Reading a nanobody interface one mutant at a time

A glutamate sits on an exposed helix of this target with a second glutamate one turn away, and a nanobody loop runs across them both. The target is a DNA-binding transcriptional regulator of the MarR family, from Negativicutes, and the sequence here may be one domain of it. The binder is a nanobody, a single antibody domain that makes contact mainly through three loops, CDR1, CDR2 and CDR3.

Target sequence: MNKHRQLVEKIIKFGNAYAHIYNKQMNYHADIDFSAAQIQVMEYVLENEDQNMSEIAKRLGITRSAFSKNVTKLMNKGLLEKFHCNNNQKQFFLKITPRGEMVYKEYSKFIFEKIFKEMFALIDQIPQQHEVTMAKMLDVFAEKIILFENEENKRT
Starting nanobody: QVQLQESGGGLVQAGGSLRLSCAASGRGSFARIMGWFRQAPGKEREFVATVDLFIGTIVYADFVKGRFTLSRDNAKNMVYLQMNSLKPEDTAVYYCGASRGSLSRPRNLSRFYWGQGTQVTVSS

Predicted structure:
Amino acid sequence: MNKHRQLVEKIIKFGNAYAHIYNKQMNYHADIDFSAAQIQVMEYVLENEDQNMSEIAKRLGITRSAFSKNVTKLMNKGLLEKFHCNNNQKQFFLKITPRGEMVYKEYSKFIFEKIFKEMFALIDQIPQQHEVTMAKMLDVFAEKIILFENEENKRT
Amino acid sequence: QVQLQESGGGLVQAGGSLRLSCAASGRGSFARIMGWFRQAPGKEREFVATVDLFIGTIVYADFVKGRFTLSRDNAKNMVYLQMNSLKPEDTAVYYCGASRGSLSRPRNLSRFYWGQGTQVTVSS
């Protein structure tokens, strides 16, 4: 633990900082307020329009319930819409609206300049084989936390 | 969905040049990542060069070593790959690829739309 403690503490500090803003309604240089969580949902829907909600939520690393809540808010804002299968009302897909595409584009430009530009420059200094290991480490950490939360929810 | 049409492939001698073009069209021609990939016989499709159309960042594969230049013409919905100093090992089918979001990385091709490909053959 001691040789890894500094890195783990930085990961936890990032997690705490991000949790403070993740669900906060903010203006990201677009027509309306929305949260980082809502934009992440839009991006995952945009790239996974052929997948069901459980699969998209798993890729995003949040609970099905949290995902569904954000989907509802995005639909109320006119950024997402439902698309149903012919023979199964419970099986539906999500589609980004033209307004949703515009919001995603403006958010992406804004957040790159404010947050990611400097971070990407630092990431570019990491050799690719080490970046792959880092990504796997973060995936395992997230999976363990999600599994722990799911088991606690079952007991309540 | 975005429809992609490549052109500009052909046969060229080593040291020569080719310019590939990709036209993006179709209803909902929304794309964020767009670029070029290649596949030699018996090998996996590999990334060559991509641009993030929202923020302008261009990424090249290491083997390009400054020989290829990716550019775009937004007015014509075109992306180009200028290939100079071509080598026999550059022989492959070159595909235009696009993704609607930034989660699809050059090394993870599962969410890309593809053109039909254009053959590039470099003779020694």
């Amino acid at each position: 633990m001691n040789k890894h403690r500094q890195l783990v503490e930085k990961i936890i500090k990032f997690g705490n900082a991000y949790a403070h803003i993740y669900n906060k309604q903010m203006n990201y240089h677009a027509d309306i307020d929305f949260s980082a969580a809502q934009i992440q949902v839009m991006e995952y829907v945009l790239e996974n329009e052929d997948q069901n909600m459980s699969e998209i939520a798993k890729r995003l690393g949040i609970t099905r319930s949290a995902f569904s809540k954000n989907v509802t808010k995005l639909m109320n804002k006119g950024l997402l819409e439902k698309f149903h299968c012919n023979n199964n009302q419970k099986q539906f897909f999500l589609k980004i609206t033209p307004r949703g595409e515009m919001v995603y584009k403006e958010y992406s430009k804004f957040i790159f300049e404010k947050i990611f530009k400097e971070m990407f420059a630092l990431i570019d200094q990491i050799p690719q084989q080490h970046e792959v290991t880092m990504a796997k480490m973060l995936d395992v950490f997230a999976e363990k936390i999600i599994l722990f939360e799911n088991e606690e929810n079952k007991r309540t | 969905q975005v429809q992609l049409q490549e052109s500009g492939g052909g046969l060229v001698q080593a040291g020569g040049s080719l310019r590939l073009s990709c036209a993006a069209s179709g209803r909902g021609s929304f794309a964020r990542i767009m670029g070029w990939f290649r596949q030699a016989p018996g090998k996996e499709r590999e990334f060559v060069a991509t641009v993030d159309l929202f923020i302008g960042t261009i990424v090249y594969a290491d083997f390009v070593k400054g020989r290829f230049t990716l550019s775009r013409d937004n007015a014509k919905n075109m992306v180009y790959l200028q290939m100079n100093s071509l080598k026999p090992e550059d022989t492959a089918v070159y595909y235009c690829g696009a993704s609607r979001g930034s989660l699809s990385r050059p090394r993870n091709l599962s969410r890309f739309y593809w053109g039909q490909g254009t053959q590039v053959t470099v003779s020694s």

Residues are numbered sequentially along each chain, not by an antibody scheme. The two glutamates are the target's Glu47 and Glu43. Near them lie Leu46 and a loop with Asn48 and Glu49. A second helix offers Glu101, Tyr104, Lys105, Ser108 and Phe112, and a further stretch runs from Gln128 through Glu131 to Ala135. Everything below is computed, not measured: the structures are models, and each outcome is a prediction of binding based on how a model rates the interface. Each mutant is compared with the best design so far, which at first is the starting nanobody.

The first mutant is I55E/S102D, and it is expected to be a much weaker binder than the starting design, which stays in place. In that design Ile55, in CDR2, packs against the target's Phe112, while Ser102, in CDR3, hydrogen-bonds to Glu43 and Glu47 through its backbone and to Glu43 through its side chain. The model finds no clear placement for the mutant. A likely reason is charge: Asp102 brings a negative side chain to two glutamates. Glu55 also puts a charge where a nonpolar side chain met a ring, and the pair can't be separated.

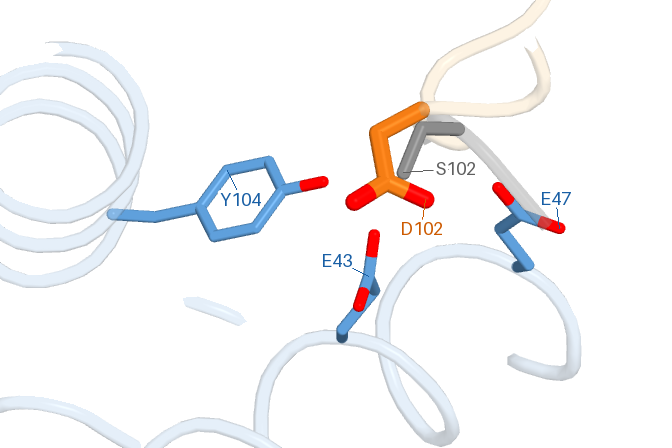
S102D laid onto the earlier design's pose, with the old side chain gray, the new one orange and the target's Glu43, Glu47 and Tyr104 blue. Here and below, any dashes link polar atoms that lie close in one sampled model; only those that persist from model to model count as bonds in the text.

Next comes R32W/S102H, again on the starting design. This mutant, too, is expected to be a much weaker binder, and nothing is carried forward. Arg32, in CDR1, hydrogen-bonds to the target's Tyr104 and Ser108 and lies against the Tyr104 ring. Trp32 could still offer a ring, but not the charge of arginine, and His102 is bulkier than the serine it replaces. With no reliable pose to inspect, the share of each replacement stays unknown.

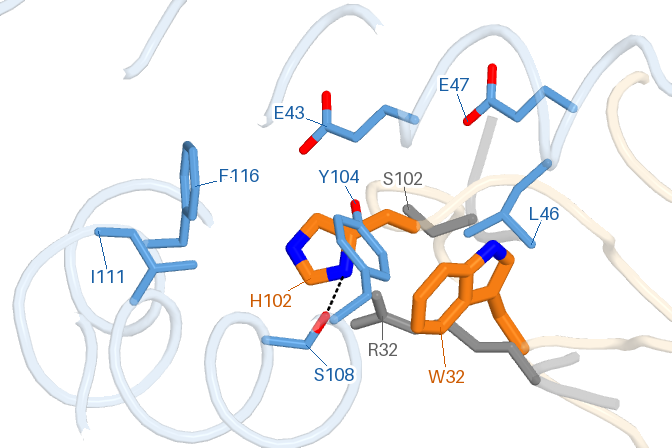
S102H and R32W beside the target's Glu43, Glu47, Tyr104 and Ser108.

The mutant F54I/R111N is expected to be about as strong a binder as the best design so far, so the starting nanobody is kept. Phe54, in CDR2, packs on Tyr104, Lys105 and Ser108. Ile54 keeps all three and reaches Lys109 as well, probably because it is still a sizeable nonpolar side chain. In CDR3, Arg111 packs on Glu47 and hydrogen-bonds to Asn48, with the like charge of the target's Arg59 close by. Asn111 still packs on Glu47 and hydrogen-bonds to its backbone. Phe30 also gains packing on Lys105.

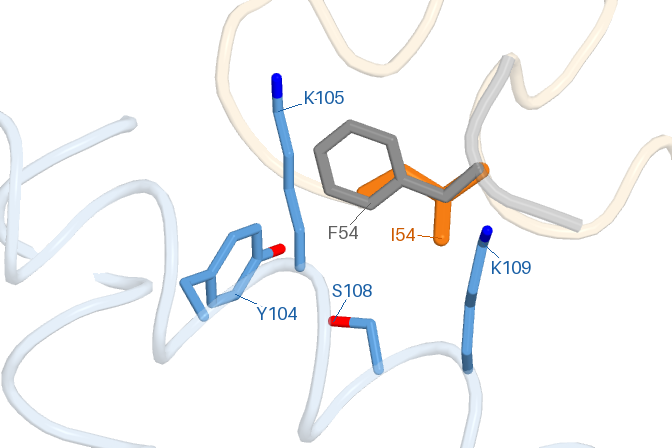
F54I beside the target's Tyr104, Lys105, Ser108 and Lys109.

In F30L/R111E, position 111 changes again, this time to an acid. Here the prediction is a much weaker binder, and the starting design remains the reference. Phe30, in CDR1, packs on Leu46, Glu101 and Tyr104, and Leu30 would give up its aromatic ring. Glu111 would sit where arginine met Glu47, so repulsion between like charges is a plausible cause, given that neutral Asn111 did no harm. The model offers no dependable pose to confirm it, and F30L may share the blame.

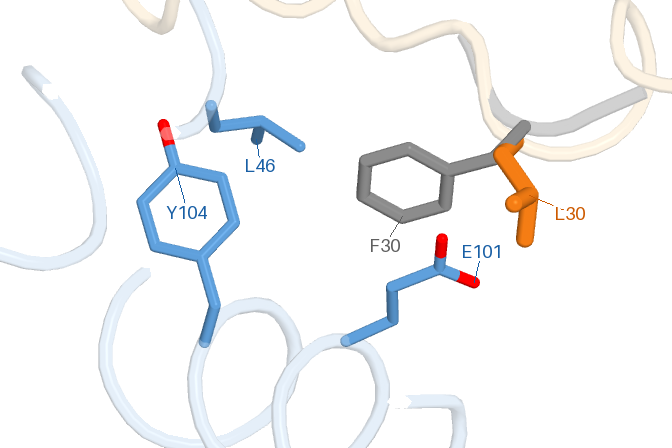
F30L laid onto the earlier design's pose, beside the target's Leu46, Glu101 and Tyr104.

S102A/R107Y is expected to be a stronger binder than the starting design, and it becomes the best design so far. Ala102 loses the side-chain hydrogen bond to Glu43 but keeps both backbone hydrogen bonds, to Glu43 and Glu47. Tyr107, in CDR3, packs on Gln128 as Arg107 did. Ser104 meanwhile loses its backbone and side-chain hydrogen bonds to Glu47. The listed contacts therefore shrink while the prediction improves, and they don't explain the gain or say which replacement earns it.

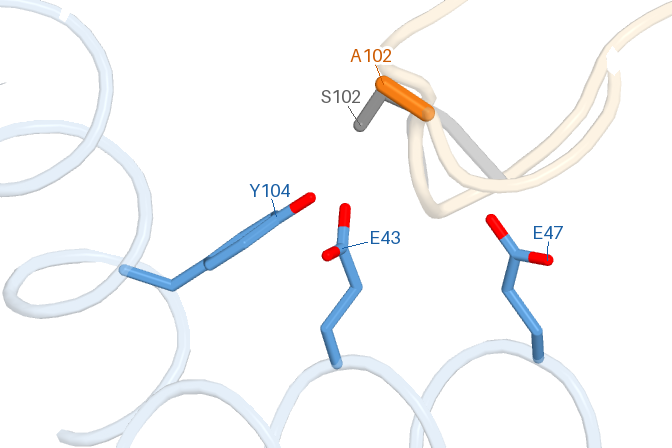
S102A beside the target's Glu43, Glu47 and Tyr104.

The mutant A102L/S104N is built on that new design, and it is expected to be a weaker binder, so Ala102 and Ser104 stay. Leu102 loses both backbone hydrogen bonds and keeps only a marginal contact with Glu47. Position 104 has no steady contact with the target before or after. The whole pose moves, and Phe30 and Arg32 lose their packing on Tyr104. The larger side chain at 102 may push the loop away from the glutamates, though S104N is not ruled out.

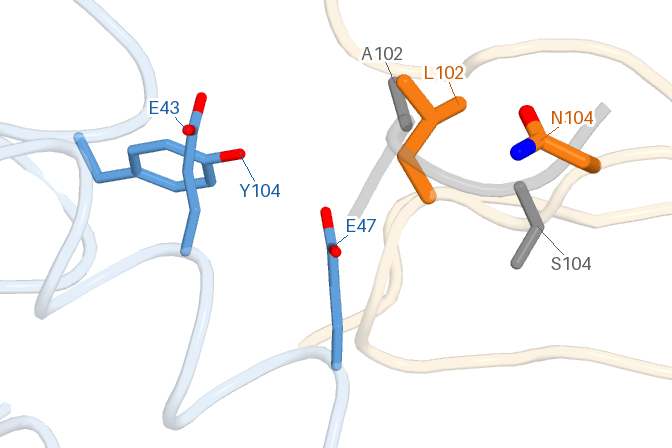
A102L and S104N beside the target's Glu43, Glu47 and Tyr104.

With I55M/L103D the prediction is a much weaker binder, and the best design so far is unchanged. Leu103, in CDR3, packs on Glu43, Tyr44 and Glu47 and hydrogen-bonds to Glu47 through its backbone. Asp103 would place a negative charge among those glutamates, the likelier source of trouble, since Met55 remains nonpolar opposite Phe112. That is an inference, because the mutant has no clear modelled pose and the two replacements were made together.

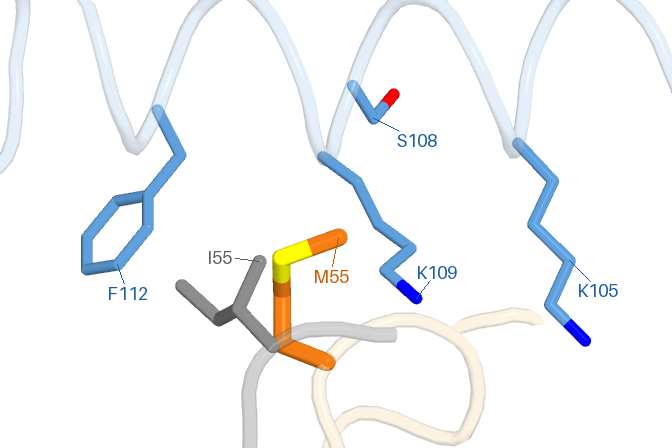
I55M beside the target's Lys105, Ser108, Lys109 and Phe112.

F54Q/Y107K follows, and it is expected to be a much weaker binder; Phe54 and Tyr107 are retained. Gln54 is polar where phenylalanine packs on Tyr104, Lys105 and Ser108, and where nonpolar isoleucine was tolerated earlier. Lys107 exchanges an aromatic side chain beside Gln128 for a flexible charged one. Loss of nonpolar packing at 54 is a reasonable suspicion, but the model gives no trustworthy pose, and neither replacement is tested alone.

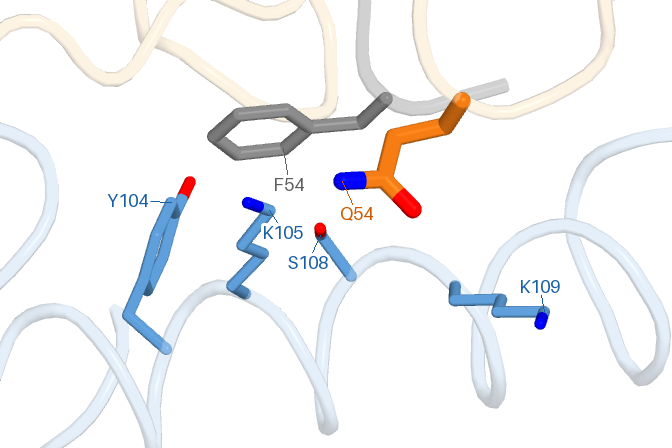
F54Q beside the target's Tyr104, Lys105, Ser108 and Lys109.

Two neighboring parts of CDR3 change in L103S/P106Y, which is expected to be a stronger binder and becomes the best design so far. Ser103 gives up leucine's packing on Glu43, Tyr44 and Glu47. It keeps the backbone hydrogen bond to Glu47 and adds one from its side chain, a fitting exchange beside an acidic residue. Pro106 had no steady contact, whereas Tyr106 hydrogen-bonds to Glu131. Framework residues Tyr60 and Asp62 also gain hydrogen bonds to Gln128. The gain belongs to the pair, as neither replacement is isolated.

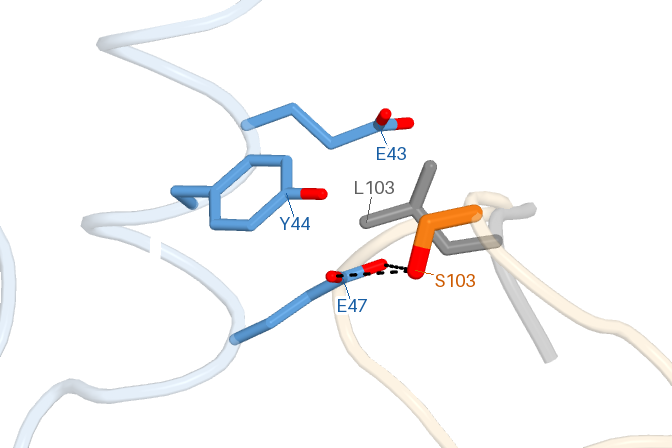
L103S beside the target's Glu43, Tyr44 and Glu47.

On this design, R100E/Y107L is expected to be a much weaker binder, and it is set aside. Arg100, in CDR3, packs on Leu46 and forms a salt bridge with Glu49. Glu100 would turn that attraction into repulsion, the probable main fault. Tyr107 now hydrogen-bonds to Glu131 and packs on Glu131, Val132 and Ala135, and leucine cannot make a side-chain hydrogen bond. No clear pose emerges, so the damage can't be divided between them.

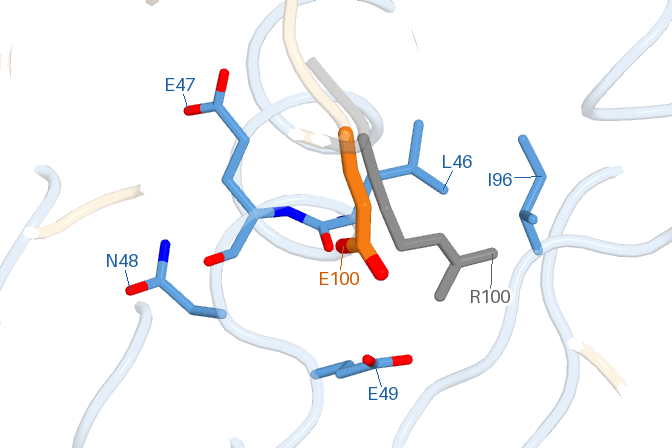
R100E laid onto the earlier design's pose, beside the target's Leu46, Glu47, Asn48 and Glu49.

The same arginine changes in R100S/Y106L, and once more a much weaker binder is expected, leaving the best design so far as it was. This time the contacts can be read. Ser100 hydrogen-bonds to the backbone of Leu46, but the salt bridge with Glu49 is gone, as a neutral side chain must lose it. Leu106 only grazes Glu131, without tyrosine's hydrogen bond. Phe30 also loses its packing on Tyr104, and Ala102 its backbone hydrogen bond to Glu43. Both replacements cost contacts, so both may matter.

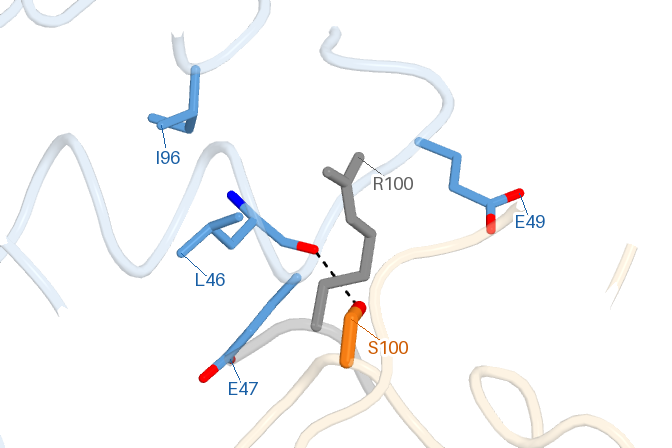
R100S beside the target's Leu46, Glu47 and Glu49.

F54I returns in the mutant F54I/A102I, which is expected to be a weaker binder and is not carried forward. Ile54 again packs on Tyr104, Lys105, Ser108 and Lys109, and Phe30 gains packing on Lys105. Ile102 keeps its backbone hydrogen bond to Glu47 but loses the one to Glu43, while Arg32 no longer packs on Tyr104, nor Arg111 on Glu47. Since F54I was harmless beside R111N, the bulk at 102 is the likelier problem, though this pairing does not prove it.

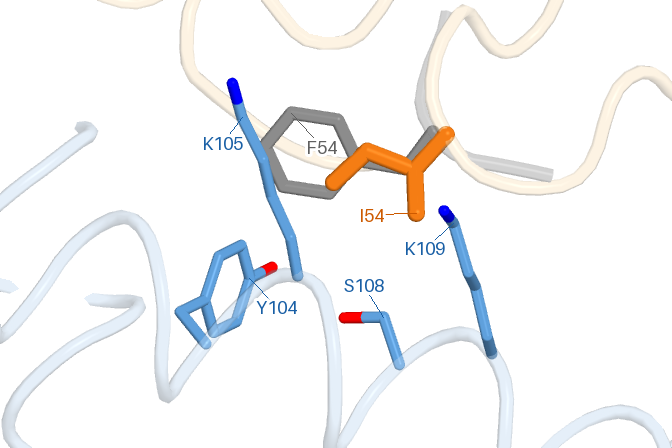
F54I beside the target's Tyr104, Lys105, Ser108 and Lys109.

The mutant A31I/L53R is expected to be a stronger binder, and it becomes the best design so far. Residue 31 is in CDR1 and residue 53 in CDR2, and neither has a steady contact with the target before or after. No other contact is seen to change. The interface therefore offers no explanation, and it cannot be said whether one replacement or both bring the gain.

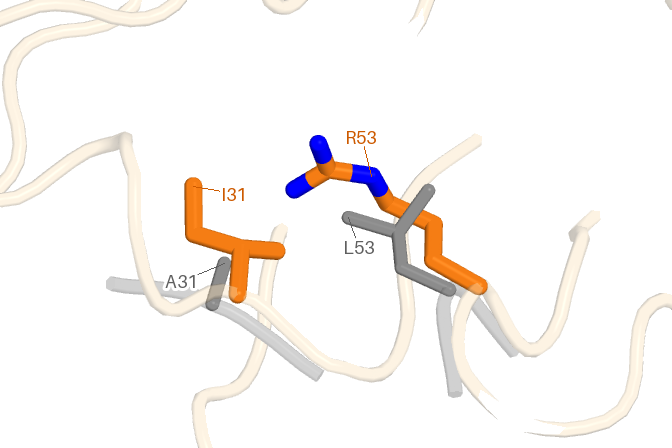
A31I and L53R, with no target residue close enough to be drawn.

I58T/S104A is expected to be about as strong a binder as the design it starts from, so Ile58 and Ser104 are kept. Residue 58, in CDR2, has no steady contact in either version, and residue 104 merely grazes Glu47 in both. Ala102 gains a backbone hydrogen bond to Tyr104, without any visible benefit in the prediction. Side chains that do so little at the interface can plausibly change at little cost.

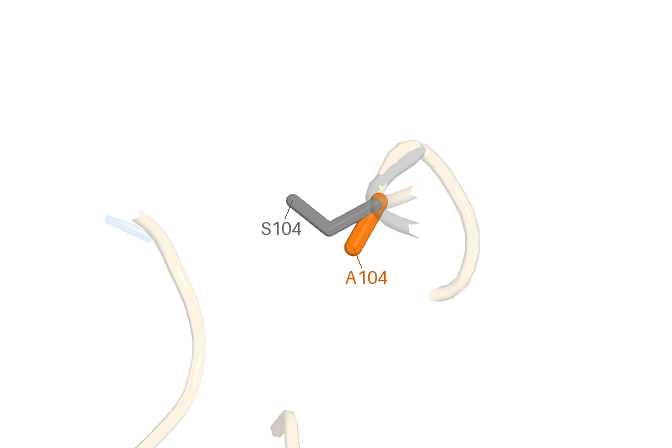
S104A, with no target residue close enough to be drawn.

Then F54R/G101K puts two positive side chains into the loops. It is expected to be a much weaker binder, and Phe54 and Gly101 stay. Arg54 would replace a nonpolar ring with a charge right beside the target's Lys105, an unfavorable match on charge alone. Gly101, in CDR3, lightly touches Glu43, Glu47 and Tyr104. Lysine is far larger, and its attraction to glutamates does not rescue the mutant. The pose is unclear, so the two effects remain mixed.

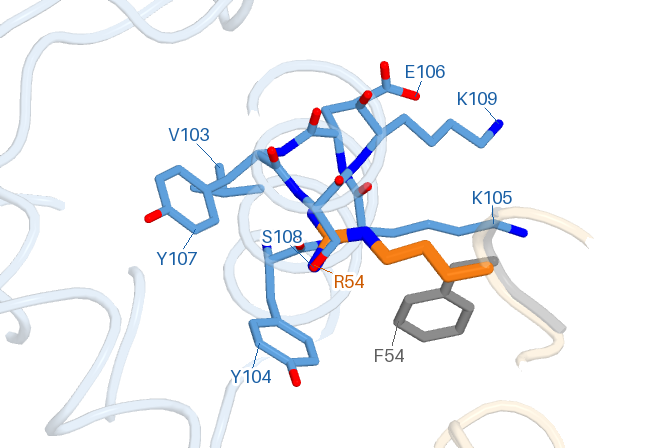
F54R laid onto the earlier design's pose, beside the target's Tyr104, Lys105, Ser108 and Lys109.

For I55V/F112L, the expected binding is about level with the best design so far, which is kept. Val55 still packs on the target's Phe112, presumably because it is nonpolar like isoleucine, only slightly smaller. The binder has its own Phe112, at the end of CDR3, and that is the residue replaced here. It has no steady contact with the target, as phenylalanine or as leucine.

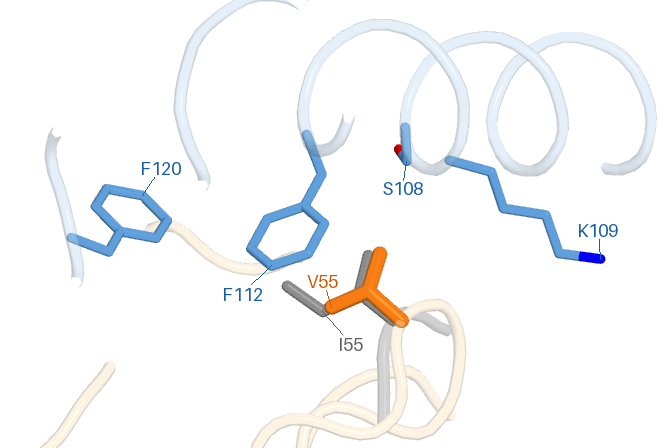
I55V beside the target's Ser108, Lys109, Phe112 and Phe120.

S104A/F112L joins two replacements already seen in other pairs, and it too is expected to be about as strong a binder as the best design so far. Nothing is carried forward. Residue 104 grazes Glu47 with either side chain, and the binder's residue 112 stays clear of the target. The unchanged prediction fits the unchanged contacts.

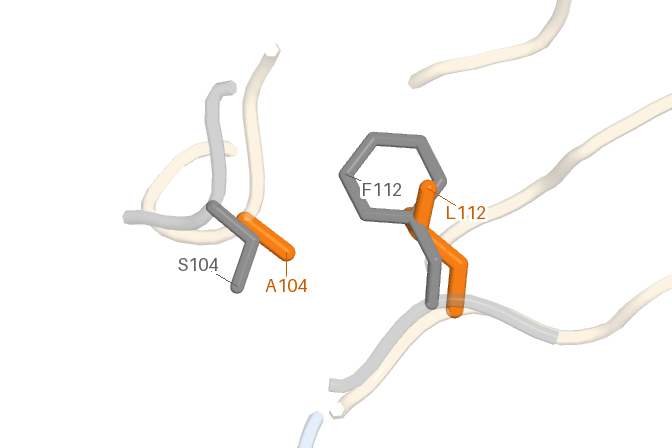
S104A and F112L, with no target residue close enough to be drawn.

In I55V/N108D, valine at 55 is paired with an acid in CDR3. The prediction shows no real difference in binding strength, and the best design so far stands. Val55 packs on the target's Phe112 once more. Residue 108 has no steady contact as asparagine or as aspartate, which may be why the new charge costs nothing noticeable. Arg111 gains packing on the target's Arg59, with no clear effect on the outcome.

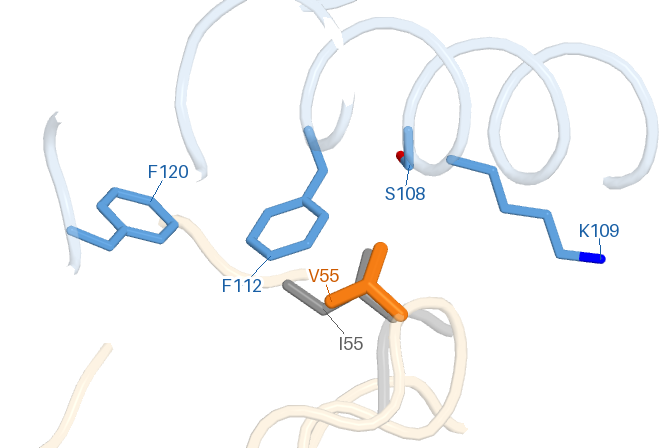
I55V beside the target's Ser108, Lys109, Phe112 and Phe120.

No later mutant displaces A31I/L53R, so that is the final design. It carries six replacements, A31I, L53R, S102A, L103S, P106Y and R107Y, and it is expected to be a much stronger binder than the starting nanobody. Whether it binds in reality is unknown.

Final nanobody: QVQLQESGGGLVQAGGSLRLSCAASGRGSFIRIMGWFRQAPGKEREFVATVDRFIGTIVYADFVKGRFTLSRDNAKNMVYLQMNSLKPEDTAVYYCGASRGASSRYYNLSRFYWGQGTQVTVSS

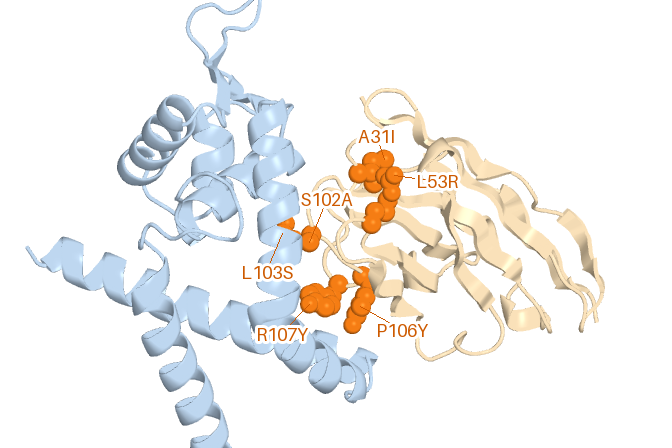
The whole final complex, with the target pale blue, the binder pale orange and the side chains that differ from the start shown as orange spheres.

What do the predictions favor against this target? Its glutamates set the main rule. Arg100 meets Glu49 and Glu101 with salt bridges in the final model, and both mutants that remove this arginine fare much worse, though each carries a second replacement. Acids placed at 55, 100, 102, 103 or 111 all appear in much weaker predicted binders, so negative charge is best kept away from Glu43, Glu47 and Glu49. At 111, arginine and asparagine both seem acceptable.

Position 102 favors a small side chain that lets the backbone hydrogen-bond to Glu43 and Glu47. Alanine is in the best design, while leucine, isoleucine, histidine and aspartate all appear in weaker ones. At 103, a small polar serine suits Glu47.

The second helix favors nonpolar contact. Position 54 accepts phenylalanine and probably isoleucine, but glutamine and arginine look poor. Position 55 accepts isoleucine or valine against the target's Phe112. Phe30 and Arg32 both meet Tyr104, and the only mutants that replace them do badly, always with a partner that may share the cause.

Near Gln128, Glu131 and Ala135, tyrosines at 106 and 107 look favorable, and the mutants that remove either are much weaker, again in pairs. Positions 58, 104, 108 and the binder's own 112 make little or no contact, and most changes there make little difference. Positions 31 and 53 are a reminder to stay humble: they touch nothing on the target, yet replacing them together is predicted to help, for reasons the contacts don't reveal.